User: The target is the PiggyBac transposable element-derived protein domain-containing protein from Aphanomyces astaci.

Target sequence: MSQVYHAHSQHVEEADDSPTPVIDSFFSQGGNASLSTMTNFTLSEFESIWAIVESAMVTTWTMGRGRKSMTSPKDAFFMAMSVLKHCNAWDKHALDYKMKAPTFEKMIHRVFDTVEPILYEHFVKPISMTR

Starting minibinder: SLKEIIKELFELIKNNKDEEFTLEAKILLLLLKIRIMKDIMYPKSKGKSEKILEIKKKFMNFVNDIMDNGISNLKDEKLKEIKEIIKEVVEEEE

Backbone model:
């Protein structure tokens, strides 16, 4: 006698505490297709890049002067990648993310300043002398 | 420097003609876009040139186009145009 288990579109609610609601929102819309549309990268690719810049981004977000950002560093990196792909007016990008344009532009500039030297060192100046 | 990023990118592309970009190539393209966008956001104190800004925006559009469509569909005329854009952008970084 075989038992049949049904998944009738029912979803078990999980206590999910995501630090990245922006990324999660886009992924829930269409998975990798949505992320690629926004950024040119799948989730796996994005995670690989994030792993490289994570330490610097977290440090910058936690040790910065002034008011703490309401946006997590990982979401901010995602938003910066979407700006690079779509190249819309700053007002348009900021509106899409429900932020004031000056605040949004300043945040994106901080992301670029943080990640550019890290990516440059990893991919343009390969280091072969480490033991 | 922008020149060094472009050099490394050409080496990767030369070795992978007709293939999808590797993740490393996509990251170099991302790095290139970051550098160009930083220059657009905060131009050097070289009198505000609307022409240079427009050239950098064209370059951003080119990079996004090849990330979407690959490089195998580039015609000689487009390649010539892109080489001129790269030359101007690299020289302006000086």
């Amino acid at each position: 006698m075989s038992q049949v288990y049904h998944a009738h579109s029912q979803h078990v609610e999980e206590a999910d505490d995501s630090p990245t609601p922006v990324i999660d929102s886009f992924f829930s819309q269409g998975g990798n297709a949505s992320l690629s549309t926004m950024t040119n990268f799948t989730l796996s690719e994005f995670e690989s890049i994030w792993a490289i810049v994570e330490s610097a981004m977290v440090t910058t977000w936690t040790m910065g002067r002034g008011r703490k950002s309401m946006t997590s560093p990982k979401d901010a990196f995602f938003m910066a990648m979407s700006v690079l792909k779509h190249c819309n007016a700053w007002d348009k990008h900021a509106l899409d993310y429900k932020m004031k344009a000056p605040t949004f532009e300043k945040m994106i500039h901080r992301v670029f300043d943080t990640v550019e030297p890290i990516l440059y060192e990893h991919f343009v100046k390969p280091i072969s002398m480490t033991r | 420097s922008l020149k060094e990023i472009i050099k490394e990118l050409f080496e990767l592309i030369k070795n992978n003609k007709d293939e999808e970009f590797t993740l490393e190539a996509k990251i170099l393209l991302l790095l290139l876009k970051i550098r160009i966008m930083k220059d657009i956001m905060y131009p050097k104190s070289k009198g505000k040139s609307e022409k240079i800004l427009e050239i950098k925006k064209k370059f951003m559009n080119f990079v996004n186009d090849i990330m979407d469509n690959g490089i195998s569909n580039l015609k000689d005329e487009k390649l010539k145009e892109i080489k001129e854009i790269i030359k101007e952008v690299v020289e302006e970084e000086e």

Advisor: Every structure and every effect on binding described here comes from computation, not experiment.

User: How does E8R+I27G+M67F stack up against the starting design on binding?

Advisor: It is predicted to fall behind. The binder's I27, on helix 2, rests against the target's I49 and F123, and glycine leaves little of that contact. R8 gains hydrogen bonds to the backbone of the target's F123 and V124, while F67 meets the target's N40 as methionine does. Losing a hydrophobic side chain at 27 is the likeliest cost. The starting design remains the current lead.

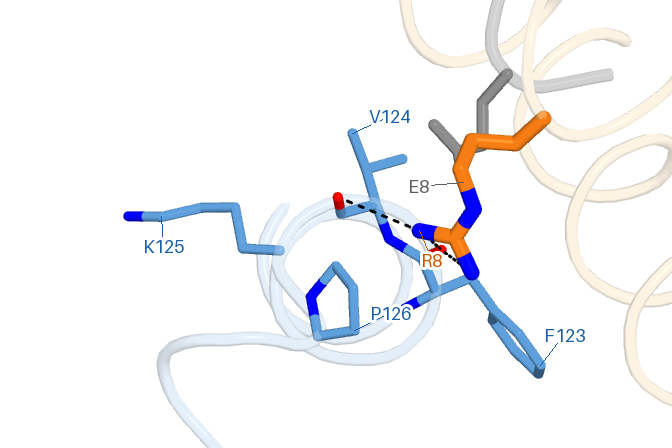
E8R near the target's F123 and V124, with the old side chain gray, the new one orange and target residues blue. Only one of the repeated predictions is pictured each time, with dashes for its possible hydrogen bonds; the text goes by what most predictions agree on, which may be fewer bonds.

User: Would I5V+I27S+M37I improve on the current lead?

Advisor: No, the prediction is a setback. On helix 1, the shorter V5 no longer reaches the target's Y120. The small, polar S27 keeps the target's F123 but loses I49, while I37 preserves methionine's contacts with the target's L84 and F112. Thinner hydrophobic coverage at 5 and 27 may be responsible.

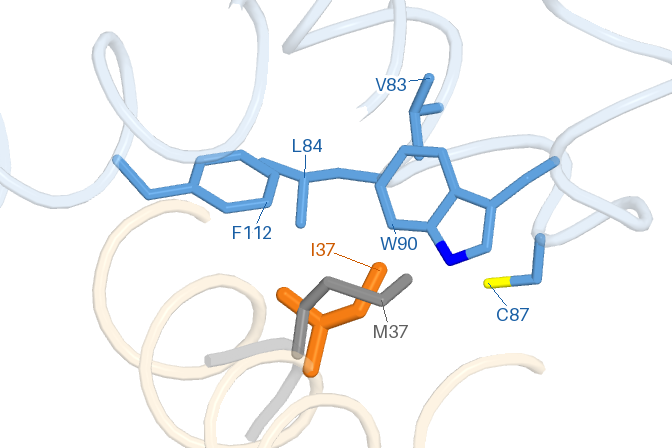
M37I with the target's L84, W90 and F112.

User: Any binding benefit from E8R+L30M+M37Y+N64I?

Advisor: Yes, a predicted benefit. M30 adds the target's I49 to leucine's contacts with F41 and M81. Y37 gives up the target's L84 but reaches W90 and hydrogen-bonds to H109. On helix 3, I64 trades asparagine's hydrogen bonds to the target's L84 and K85 backbone for nonpolar contact with C87. R8 only grazes the target's F123. No swap can be credited alone, and all four carry forward into the current lead.

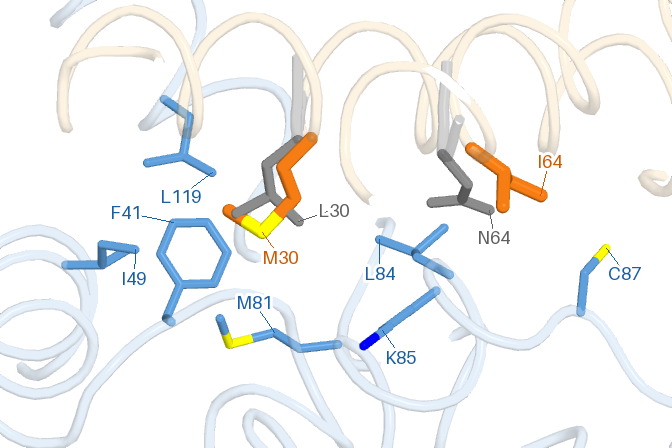
L30M and N64I with the target's F41, I49, M81 and C87.

User: Where does R8H+L23I+L31F+I64R stand against the current lead?

Advisor: Far behind, by prediction. F31 loses leucine's contact with the target's L119 and picks up V124, I23 loses the target's F41, and R64 exchanges the target's C87 for a backbone hydrogen bond to H86. H8 reaches the target's I127, but the binder's S1 and I5 both let go of Y120. The bulky ring at 31 may be shifting how the helices sit.

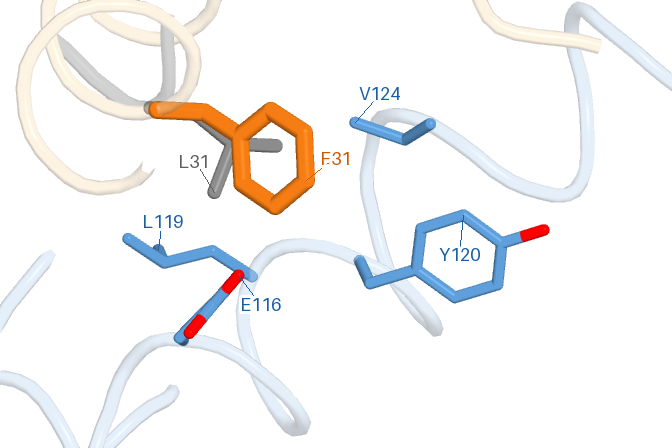
L31F with the target's E116, L119, Y120 and V124.

User: Would moving to I27R+M41Q+I64F be an improvement?

Advisor: No, a large setback is predicted. R27 still lies against the target's I49 and F123, but brings a charge to a hydrophobic patch, which is probably costly. Q41 loses methionine's faint contact with the target's W90, and F64 keeps the target's C87. The binder's K38 also loses its salt bridge to the target's E116.

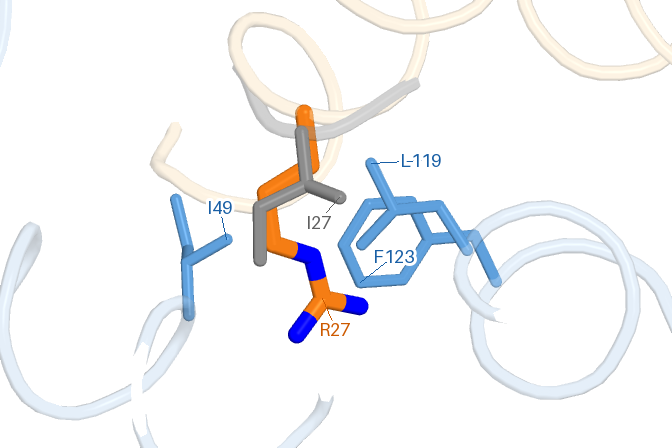
I27R with the target's I49, L119 and F123.

User: Does binding gain anything from K26F+I27L+Y37L+D68Y?

Advisor: No, it is predicted to be a serious liability. The variant cannot be placed reliably on the target, so its contacts are unknown. In the current lead, K26 forms a salt bridge with the target's E45, K26 and D68 hydrogen-bond to its N40, and Y37 to its H109, while I27 covers I49 and F123. Replacing so many polar anchors together could explain the result.

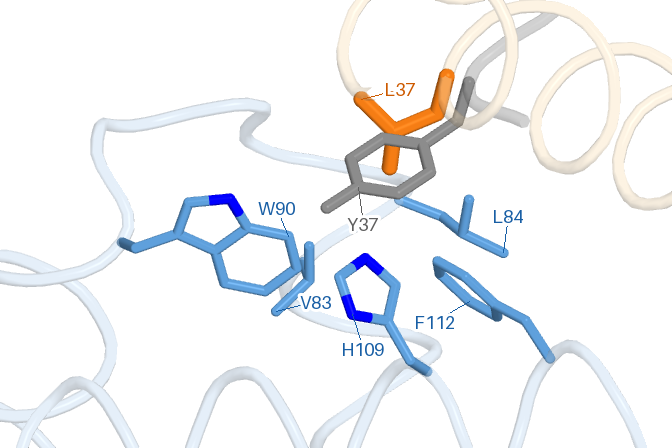
Y37L with the target's W90, H109 and F112.

User: How does R8E+L23M+I64N+D68E compare with the current lead?

Advisor: It comes out far behind in the predictions. M23 leaves the target's F41 and touches S48, and E8 only brushes the target's V124. N64 gives up the target's C87 to hydrogen-bond with the K85 backbone, and E68 trades the target's N40 for a salt bridge with K85. These polar gains apparently fail to offset lost nonpolar contact, including that between the binder's L31 and the target's Y120.

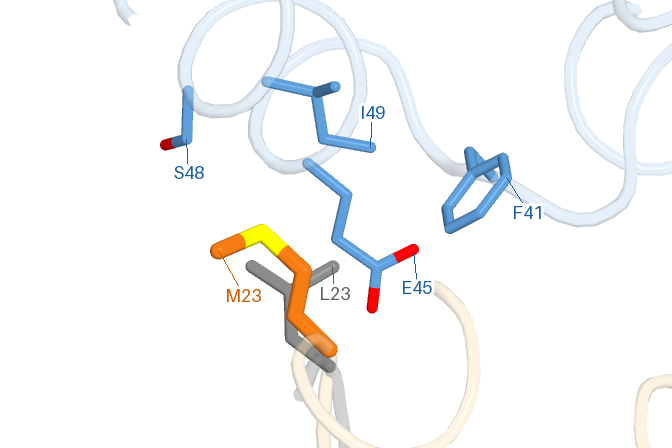
L23M with the target's F41, E45, S48 and I49.

User: Would I27L+L28I+L31T give us a better binder?

Advisor: No, a much weaker one is expected. L27 and I28 keep the same target partners: I49 and F123 for the first, F123 for the second. T31 loses the target's E116 and gains V124, while the binder's Y37 loses its hydrogen bond to the target's H109. A small polar residue may fill leucine's place at 31 poorly, though the change of shape at 27 could matter too.

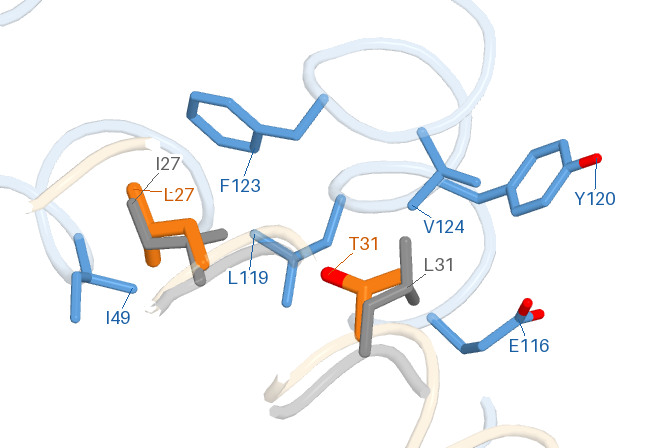
L31T and I27L with the target's I49, L119, Y120 and F123.

User: Is there any benefit from L28I+M30L+Y37M?

Advisor: Yes, binding is predicted to improve, and this becomes the current lead. I28 keeps leucine's contact with the target's F123. The other swaps restore starting residues: L30 releases the target's I49 and gains L84, while M37 drops W90 and H109 to sit against L84 and F112. The binder's R8 now hydrogen-bonds to the target's F123 backbone. Better coverage of L84 may help, and the earlier gain evidently need not have come from M30 or Y37.

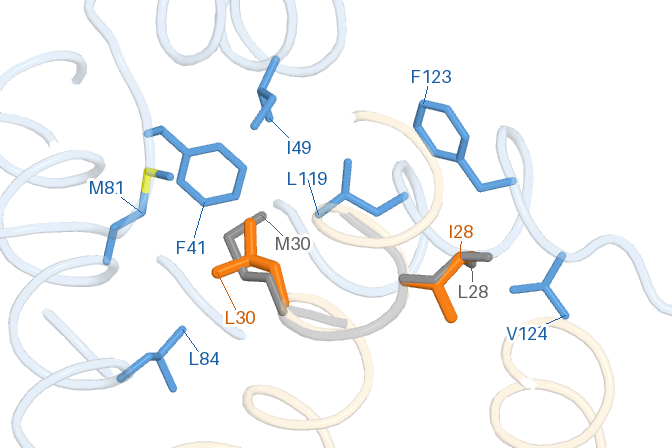
M30L and L28I with the target's F41, M81, L84 and F123.

User: How does N61Q+F62D+I64N stack up against the current lead?

Advisor: It is predicted to trail by a wide margin. N64 recovers its hydrogen bonds to the target's L84 and K85 backbone but loses C87. Positions 61 and 62 have no stable target contact before or after. Aspartate in place of F62 might destabilize the binder's own fold, so the cost cannot be assigned to 64 alone.

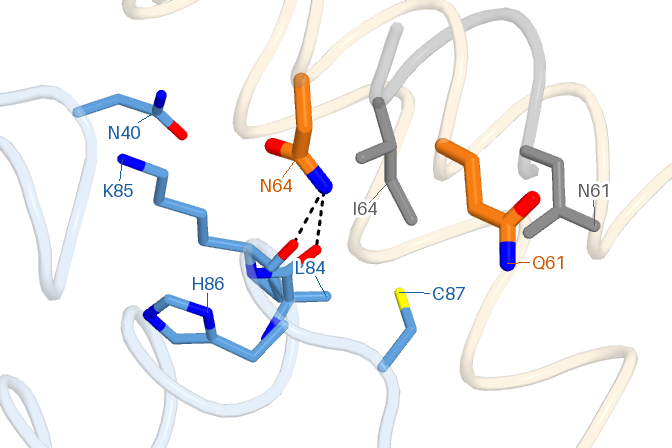
I64N and N61Q with the target's L84, K85 and C87.

User: Would switching to S1R+I5Y+R35Q+M60L be a step forward?

Advisor: No, the prediction is a large step back. R1 touches the target's Y120 but lacks serine's backbone hydrogen bond to it. Y5 keeps Y120, adds the target's V124 and hydrogen-bonds to E116, which Q35 now hardly reaches. L60 keeps the target's C87 but loses L84. The binder's L31 also slips off Y120 and M37 off L84, suggesting a looser fit at both patches.

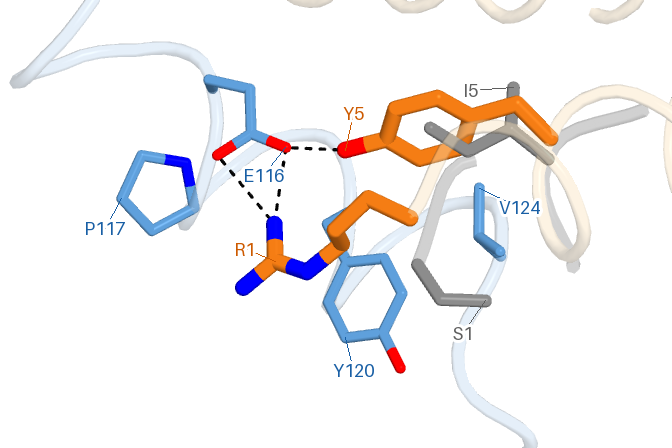
I5Y and S1R with the target's E116, Y120 and V124.

User: Any binding benefit from K7D+K33N+M60L+D68E?

Advisor: None, it is a major predicted liability. N33 stays against the target's L84 but loses lysine's hydrogen bond to its backbone, and L60 again loses L84. E68 lacks aspartate's hydrogen bond to the target's N40, while position 7 stays off the interface. Even conservative swaps seem able to spoil the reach and geometry needed here.

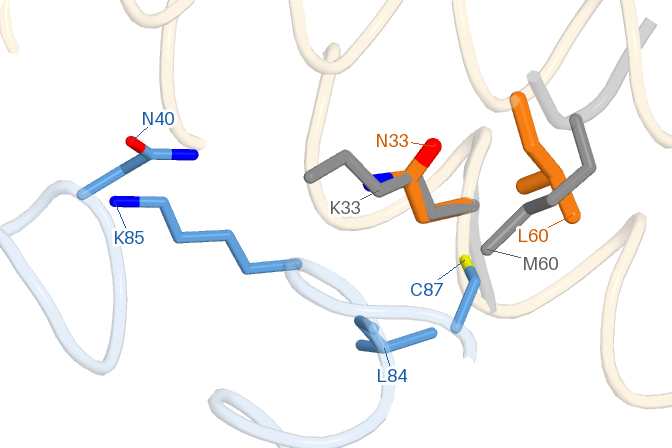
M60L and K33N with the target's N40, L84 and C87.

User: How does E4A+I5T+E20T+I64N fare against the current lead?

Advisor: It is predicted to bind less well. T5 moves from the target's Y120 to V124, and N64 exchanges the target's C87 for a hydrogen bond to the L84 backbone. Position 4 remains marginal and position 20 stays clear of the target. The binder's R8 also loses its bond to the target's F123. Replacing the isoleucines with polar residues is the plausible cost.

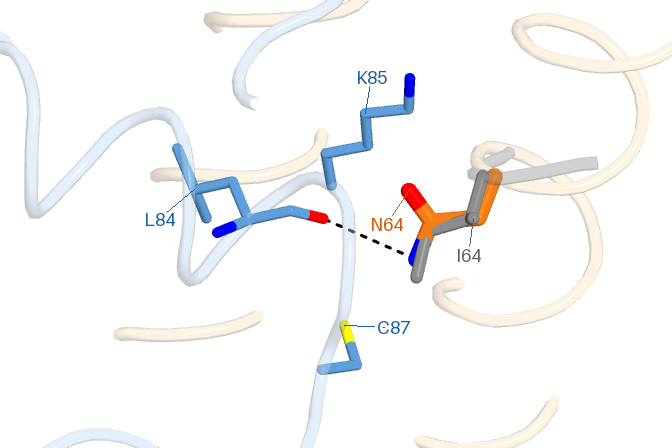
I64N with the target's L84, K85 and C87.

User: Would S1M+K7Y+K33Y improve our hit?

Advisor: No, the predicted setback is large. M1 and Y33 still touch the target's Y120 and L84, respectively, but each loses a hydrogen bond involving the backbone. Position 7 stays out of contact. The binder's L30 also loses the target's F41 and M81, and M60 loses L84, perhaps because the ring at 33 crowds its neighbors.

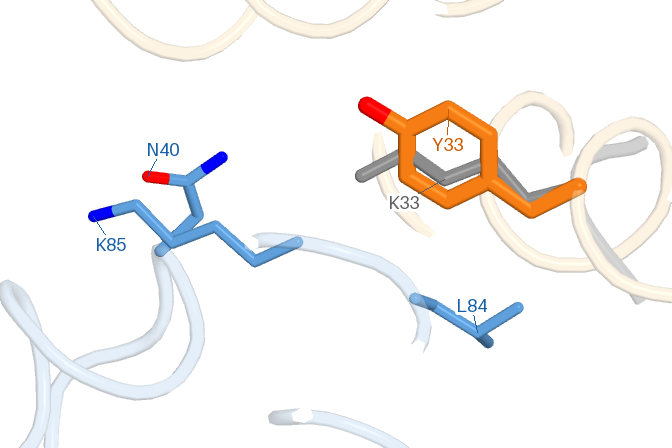
K33Y with the target's N40, L84 and K85.

User: Does S1E+L31K+K38R help binding?

Advisor: No, it is predicted to hurt badly. E1 touches the target's Y120 without serine's backbone hydrogen bond. R38 retains lysine's salt bridges to the target's D113 and E116. K31 keeps leucine's partners and adds the target's V124 and a salt bridge to E116. The contacts alone don't explain so large a drop, though burying a charge beside the target's L119 and Y120 could contribute.

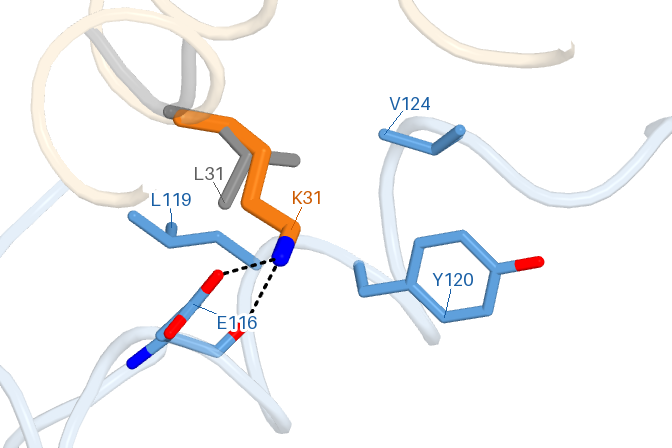
L31K with the target's E116, L119, Y120 and V124.

User: Where does K7E+R8Q+L30Y+L31K land relative to the current lead?

Advisor: Behind it, in the predictions. Y30 keeps leucine's partners and adds hydrogen bonds to the target's N40 and M81 backbone. Q8 loses the bond to the target's F123, K31 trades the target's E116 for F123, and position 7 remains uninvolved. Lysine at 31 is again a suspect, and it could be masking a useful tyrosine at 30.

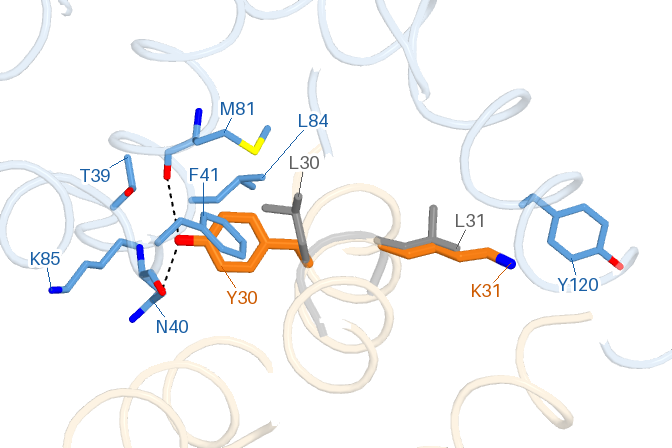
L30Y and L31K with the target's N40, F41, M81 and Y120.

User: Which design is best overall?

Advisor: The current lead, which differs from the start by E8R+L28I+N64I. It is predicted to bind far better than the start, with a confidently modelled interface, although no variant isolates any of those swaps.

Final sequence: SLKEIIKRLFELIKNNKDEEFTLEAKIILLLLKIRIMKDIMYPKSKGKSEKILEIKKKFMNFVIDIMDNGISNLKDEKLKEIKEIIKEVVEEEE

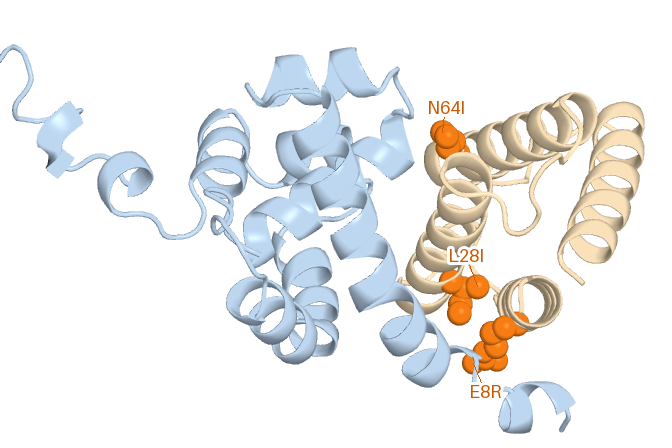
The final complex, with the target pale blue, the binder pale orange and the side chains that differ from the start as orange spheres.

User: What does this target want from a binder?

Advisor: The predictions favor a mostly aliphatic face on helix 2. The binder's L23 and L30 cover the target's F41, I27 and I28 meet F123, L31 sits against L119 and Y120, and I34, M37 and M41 cover the stretch from L84 to F112. From the flanking helices, I5 reaches the target's Y120, M60 its L84, and I64 its C87.

Around that face, they favor keeping the polar anchors: the binder's S1 to the target's Y120, R8 to the F123 backbone, K26 to E45, K33 to the L84 backbone, K38 to D113 and E116, and D68 to N40.

They argue against shrinking or charging 27, putting polar or aromatic residues at 31, and replacing S1, I5, K33, M60 or I64. Because the swaps come in groups, these warnings are inferences, but extra hydrogen bonds and salt bridges repeatedly fail to rescue variants that disturb the hydrophobic fit.